Fitting an antibody to ribosomal protein eL24

How does an antibody hold a surface made largely of loops and crowded with arginine and lysine? That is the problem posed by this site on large ribosomal subunit protein eL24. Its charged groups are comfortable in water, so a binder must repay their burial with hydrogen bonds, salt bridges or close packing. All structures and binding changes described here were computed by a model, not measured.

Target sequence: MPRSHQCSFCGEEVPPGTGIMYVKSDGSTLWFCSSKCRKNALKLRRDARKLKWTKYYQKEERAKI

Starting antibody Fv: VH: EVQLVQSGAEVKKPGASVKVSCKASGYTFTSSWMHWVRQAPGQGLEWIGGILPGSGTTKYRRKFQGRVTMTADTSTSTVYMELSSLRSEDTAVYYCTRPDDSHTAGGLAYWGQGTLVTVSS VL: DVQVTQSPSSLSASVGDRVTITCRSSQSQSFLGYLDFLSWYLHKPGKAPQLLIYGASTRASGVPDRFSGSGSGTDFTLTISSLQPEDFATYYCLQNKDLPYTFGQGTKVEIK

Antibody residues carry H: for the heavy chain or L: for the light, and target residues have no prefix. Numbering is sequential along each chain. Each variant was built from the baseline, meaning the best design up to that point.

At the start, CDR-L1 lay across the target, with L:Y34 against F9 and A41 and L:L35 against R45 and D47. CDR-H3 reached R45 to D47 and K50, while H:W33, L:L99 and L:Y101 gathered around I65.

(1) Against the baseline, H:T57V + L:Y34E was predicted to leave the antibody a far poorer binder. H:T57, in CDR-H2, had no lasting target contact. L:Y34, besides its packing, had hydrogen-bonded to the backbone of R46 and A48, and through its own backbone to R45. Glutamate lacks the ring and reach of tyrosine, a plausible cause, but the variant could not be placed reliably on the target.

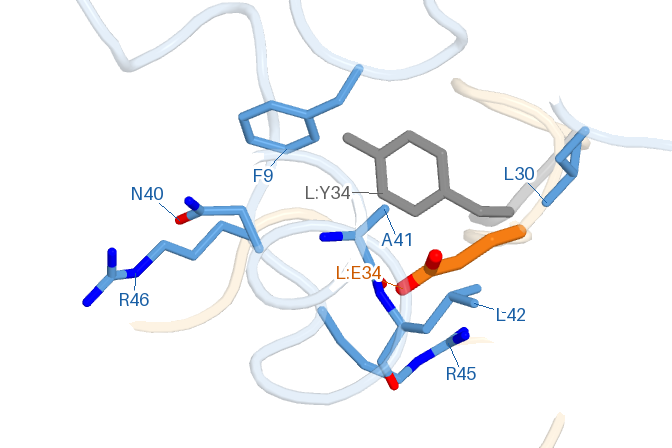
L:Y34E laid onto the baseline pose near F9, A41, R45 and R46, with the old side chain gray, the new one orange and target residues blue. Here and below, any dashes link polar atoms that lie close in one sampled model; only those that persist from model to model count as bonds in the text.

(2) H:D101E + L:Y34E yielded a binder expected to grip the target far less firmly than the baseline. The backbone of H:D101, in CDR-H3, had hydrogen-bonded to K50. No dependable binding geometry emerged. Since glutamate could in principle preserve that bond and the charge at H:101, suspicion fell more on losing the tyrosine.

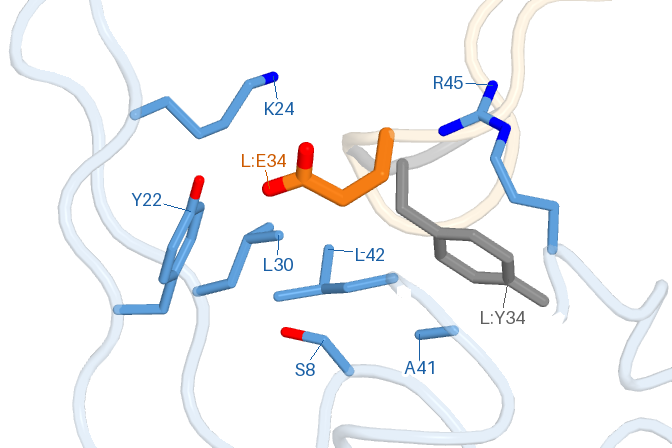
L:Y34E laid onto the baseline pose, with K24, L30, A41 and R45.

(3) In the model, H:T104H + L:Y34D looked like a much worse binder than the baseline. H:T104, in CDR-H3, had rested along R45 to D47, hydrogen-bonding to the backbone of R45 and D47. The variant's position was uncertain, and either swap could have hurt: histidine is bulkier than threonine, and aspartate is too short to imitate tyrosine.

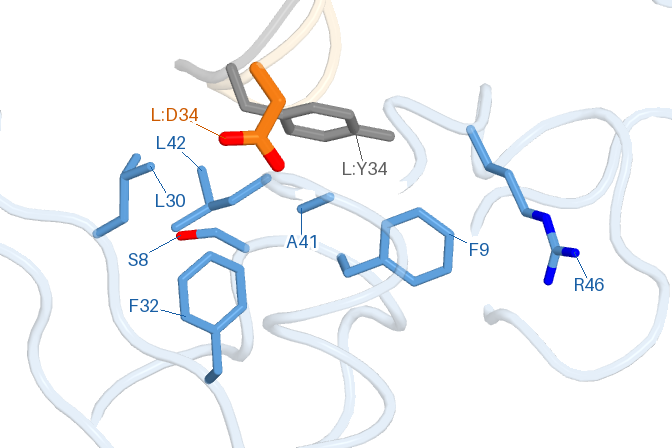
L:Y34D laid onto the baseline pose, with F9, F32, A41 and R46.

(4) Per the model, H:S32M probably boosted affinity greatly. Neither serine nor methionine at this CDR-H1 position touched the target consistently, so direct contacts did not explain the gain. Elsewhere, H:H103 formed a backbone-to-backbone hydrogen bond with D47, and L:F37 settled against D47 and R49, while H:T104 gave up part of its hold. The larger side chain may have repositioned the loops indirectly. This variant became the baseline.

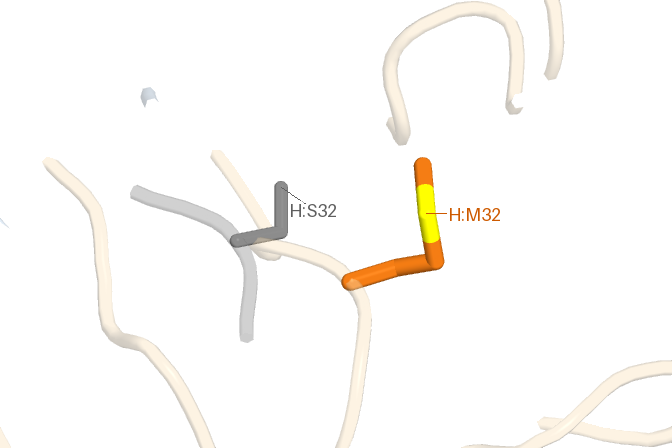
H:S32M, with no target residue near enough to draw.

(5) Under H:S31N, predicted affinity held about steady. Both side chains are small and polar, and neither engaged the target persistently from this CDR-H1 position. L:L32 lost its contact with S8 at no evident cost. The swap was not kept.

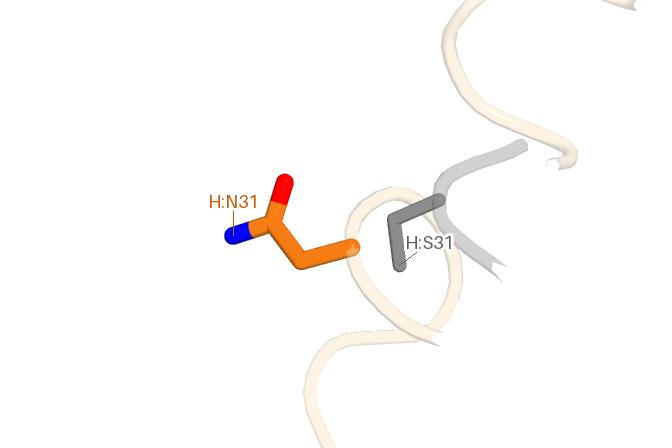
H:S31N, with no target residue near enough to draw.

(6) The H:H103R variant, built from the baseline, was computed to be neither clearly stronger nor weaker. In CDR-H3, histidine had leaned on R46 and L51. Arginine retained the L51 contact and the backbone bond to D47, but put a positive charge near R46. The backbone of L:G55 gained a bond to R45, while H:W33 lost one to the backbone of E61. Gains and losses may have cancelled, and the baseline stood.

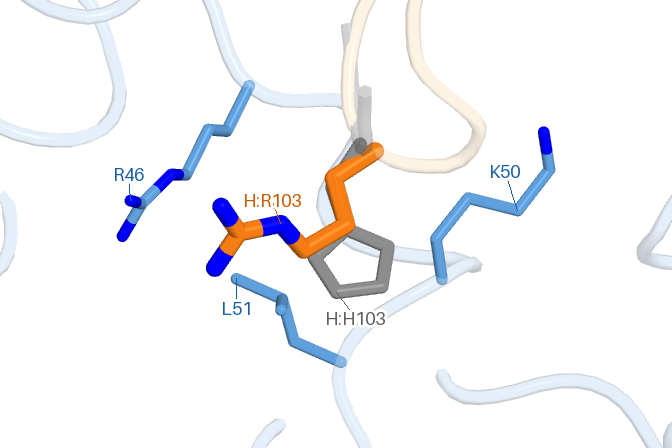
H:H103R with R46, K50 and L51.

(7) Against the baseline, H:L52N + H:H103R was predicted to make the antibody a better binder. In CDR-H2, leucine had merely rested against E61, whereas asparagine hydrogen-bonded to it, as an amide is well suited to do with a carboxylate. H:W33 also bonded to E61, and H:S31 paired backbones with K64. H:R103 held D47 and L51, though near the positive K64. Since H:H103R alone had been neutral, H:L52N likely supplied the gain, alone or in concert with it. Both swaps were carried forward.

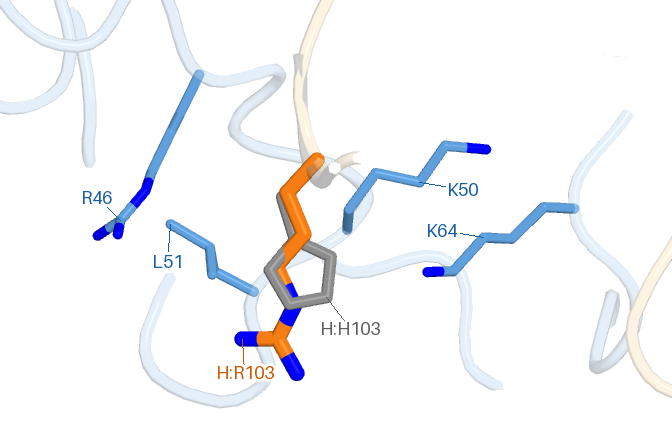
H:H103R with R46, K50, L51 and K64.

(8) H:S102D + L:S30L yielded a binder modelled to grip the target more firmly than the baseline. In CDR-H3, H:S102 had grazed K64, and the aspartate had no regular partner. In CDR-L1, leucine brushed K24, which serine had not engaged. Such faint contacts explained little. Added negative charge might suit this basic target, but neither swap was tested alone. Both joined the baseline.

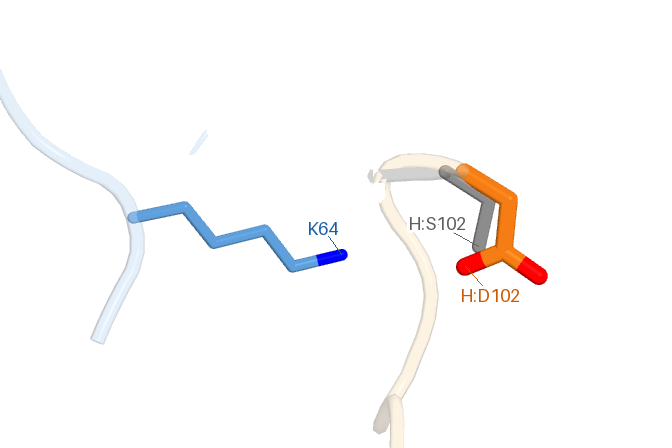
H:S102D with K64.

(9) In the prediction, H:D100R + L:L99N looked like a worse binder than the baseline. L:L99, in CDR-L3, had made a hydrophobic contact with I65, while asparagine only skimmed E61. Neither residue at H:100, in CDR-H3, held the target, though the added positive charge may have been unwelcome. H:K59 gained a salt bridge to E61, but H:W33 lost its bonds to E61 and K64. The swaps were dropped, their separate effects unresolved.

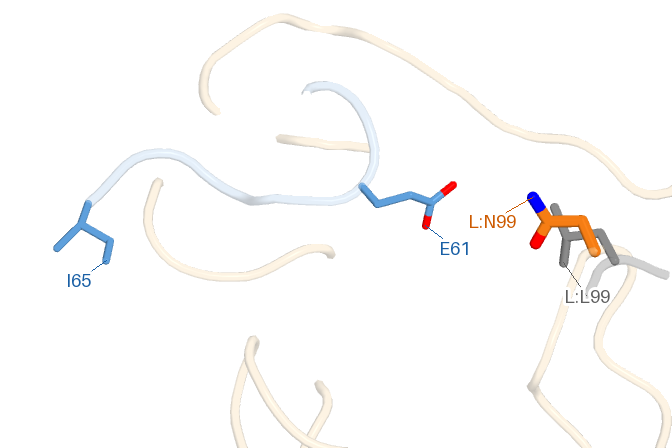
L:L99N with E61 and I65.

(10) Per the model, H:T104P probably lowered affinity sharply. By now the threonine touched L44 to D47 only lightly, and proline actually sat more closely against R45, R46 and D47. However, H:R103 lost its backbone bond to D47, L:Y34 its packing with R46, and L:F37 its contact with D47. Proline restricts the backbone and lacks an amide hydrogen, so it may have distorted CDR-H3. More contact at one position can come at the expense of its neighbors.

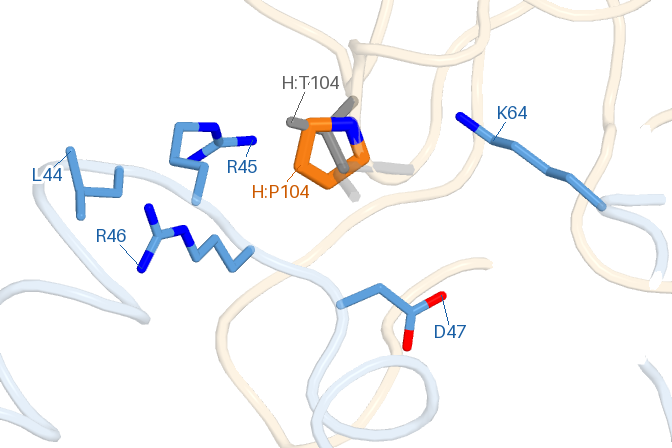
H:T104P with L44, R45, R46 and D47.

(11) Under L:L35W, computed affinity went down steeply. Leucine had fitted against both R45 and D47, but tryptophan kept only R45. Across the interface, H:W33 and H:N52 lost their hydrogen bonds to E61. The large indole may have fitted poorly and shifted the target, carrying a local disturbance over to the heavy chain.

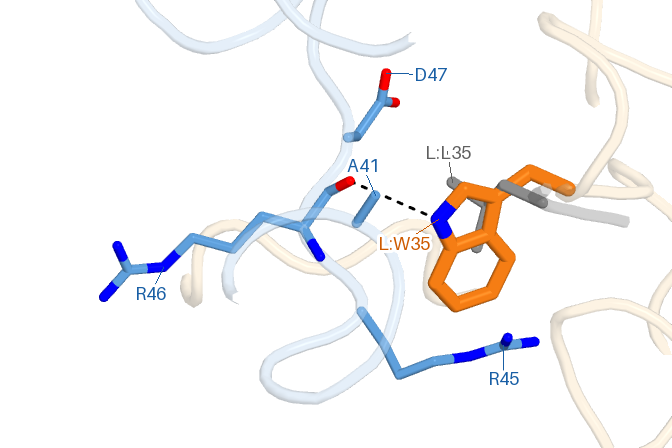
L:L35W with A41, R45, R46 and D47.

(12) The H:T30V + L:F37M variant, built from the baseline, was predicted to be the weaker binder. The ring of L:F37, in CDR-L1, had lain against D47, whereas methionine made only glancing contact with D47 and R49. In CDR-H1, valine lost threonine's faint touch on A63, and the bond from H:N52 to E61 also disappeared. A flexible chain may replace a flat ring poorly, although either swap could have contributed.

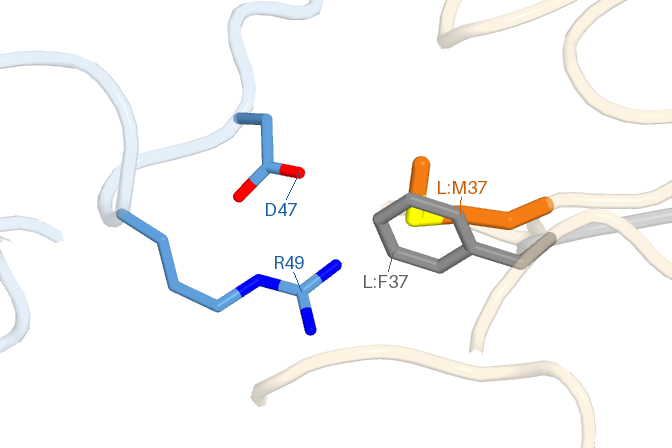
L:F37M with D47 and R49.

(13) Against the baseline, L:L35Y + L:D36G was predicted to leave a far poorer binder. Like tryptophan, tyrosine at L:35 kept R45 and lost D47. Glycine removed the aspartate's marginal contact with R45 and may have loosened CDR-L1. CDR-H3 gained packing on R46 and D47, but the bonds from H:S31 to K64 and H:W33 to E61 were lost. This resemblance to variant 11 suggested that aromatic bulk suited L:35 badly, though the glycine could share the blame.

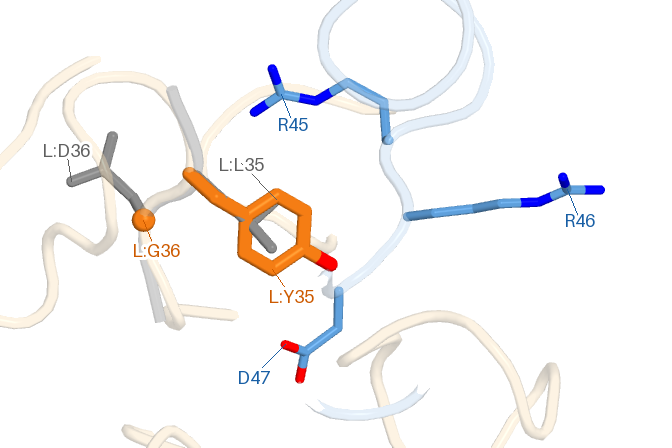
L:L35Y + L:D36G with R45, R46 and D47.

(14) L:G33K + L:Y34F yielded a binder expected to hold the target far less firmly than the baseline. It also adopted a different pose. The backbone of L:G33 had bonded to K24, whereas lysine lay against R45 and D47. Phenylalanine still met F9 and A41, along with S8, D47, A48 and R49, but made none of tyrosine's hydrogen bonds. The missing hydroxyl, the bulky positive lysine, or both may have displaced the loop.

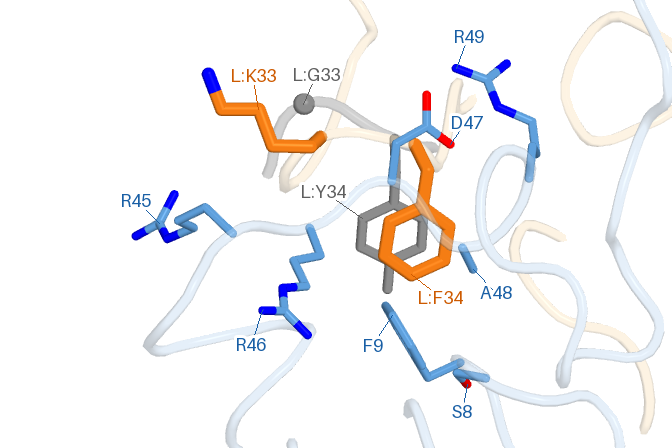
L:G33K + L:Y34F, with the old binder laid onto the new pose, near F9, R45, D47 and A48.

(15) As modelled, H:R103Q + L:Y34E looked like a much worse binder than the baseline. H:R103 had contacted D47 and L51 while sitting near the like charge of R46. Glutamine removed that charge, yet no reliable complex emerged. As in the earlier acidic swaps at L:34, the lost tyrosine was the likelier cause.

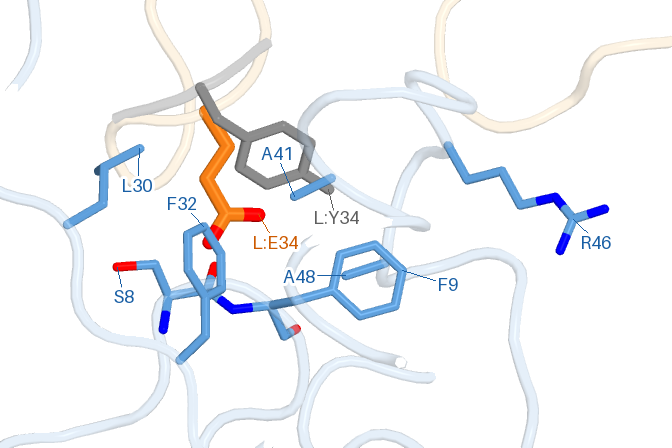
L:Y34E laid onto the baseline pose, with F9, A41, R46 and A48.

(16) Per the model, H:N52S + L:Y34P probably lowered affinity greatly. The complex was too uncertain for new contacts to be read. Serine may have been too short to reach E61 as asparagine had, while proline removed the ring and hydroxyl at L:34 and constrained a backbone that had bonded to R45. The baseline was retained.

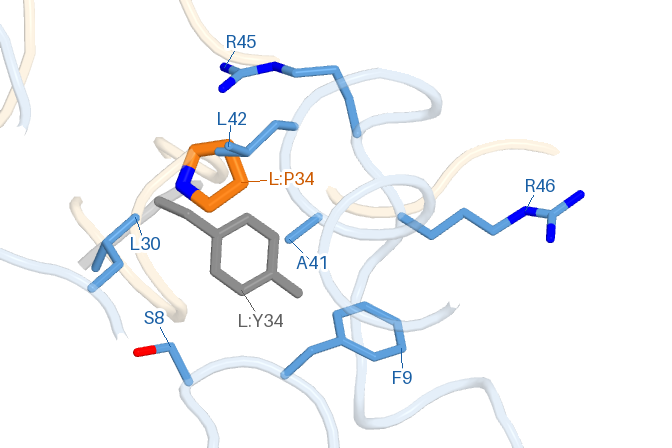
L:Y34P laid onto the baseline pose, with F9, A41, R45 and R46.

The best design overall was variant 8, carrying H:S32M + H:L52N + H:S102D + H:H103R + L:S30L. It was predicted to bind far better than the start, with a confidently modelled interface.

Final sequence: VH: EVQLVQSGAEVKKPGASVKVSCKASGYTFTSMWMHWVRQAPGQGLEWIGGINPGSGTTKYRRKFQGRVTMTADTSTSTVYMELSSLRSEDTAVYYCTRPDDDRTAGGLAYWGQGTLVTVSS VL: DVQVTQSPSSLSASVGDRVTITCRSSQSQLFLGYLDFLSWYLHKPGKAPQLLIYGASTRASGVPDRFSGSGSGTDFTLTISSLQPEDFATYYCLQNKDLPYTFGQGTKVEIK

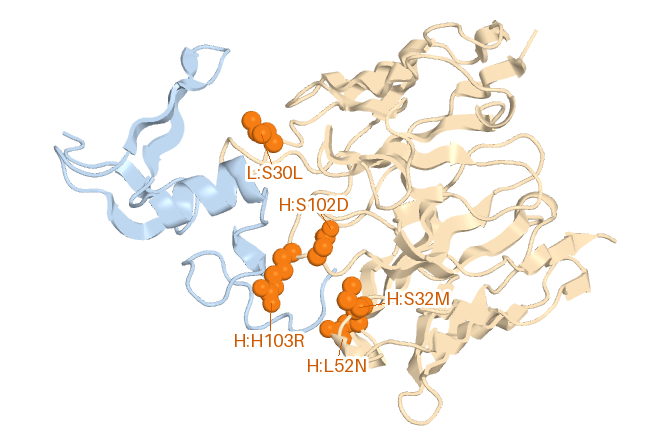
The whole final complex, with the target pale blue, the binder pale orange and side chains that differ from the start as orange spheres.

For this target, the predictions favored a CDR-L1 built around tyrosine at L:34, its ring against F9, A41 and R46 and its hydroxyl reaching the target backbone. Every variant lacking it fared far worse, although each carried another swap too. Around it, the preferred arrangement had glycine at L:33 bonding to K24, leucine at L:35 spanning R45 and D47, and phenylalanine at L:37 against D47. In CDR-L3, acidic L:D98 paired with R49 and hydrophobic L:L99 covered I65.

On the heavy chain, the predictions favored holding the target's tail, with H:W33 along E61 to I65, an amide at H:52 for E61, and backbone bonds to K64. Methionine at H:32 gave the only large gain traceable to one swap, and in the final complex it rested against K64. At H:103, either histidine or arginine supported the backbone bond to D47.

The predictions disfavored proline at H:104, large aromatics at L:35, and designs with an acid in place of L:Y34. Even on so basic a surface, complementary charge appeared to be no substitute for fitted packing and hydrogen bonds to the backbone.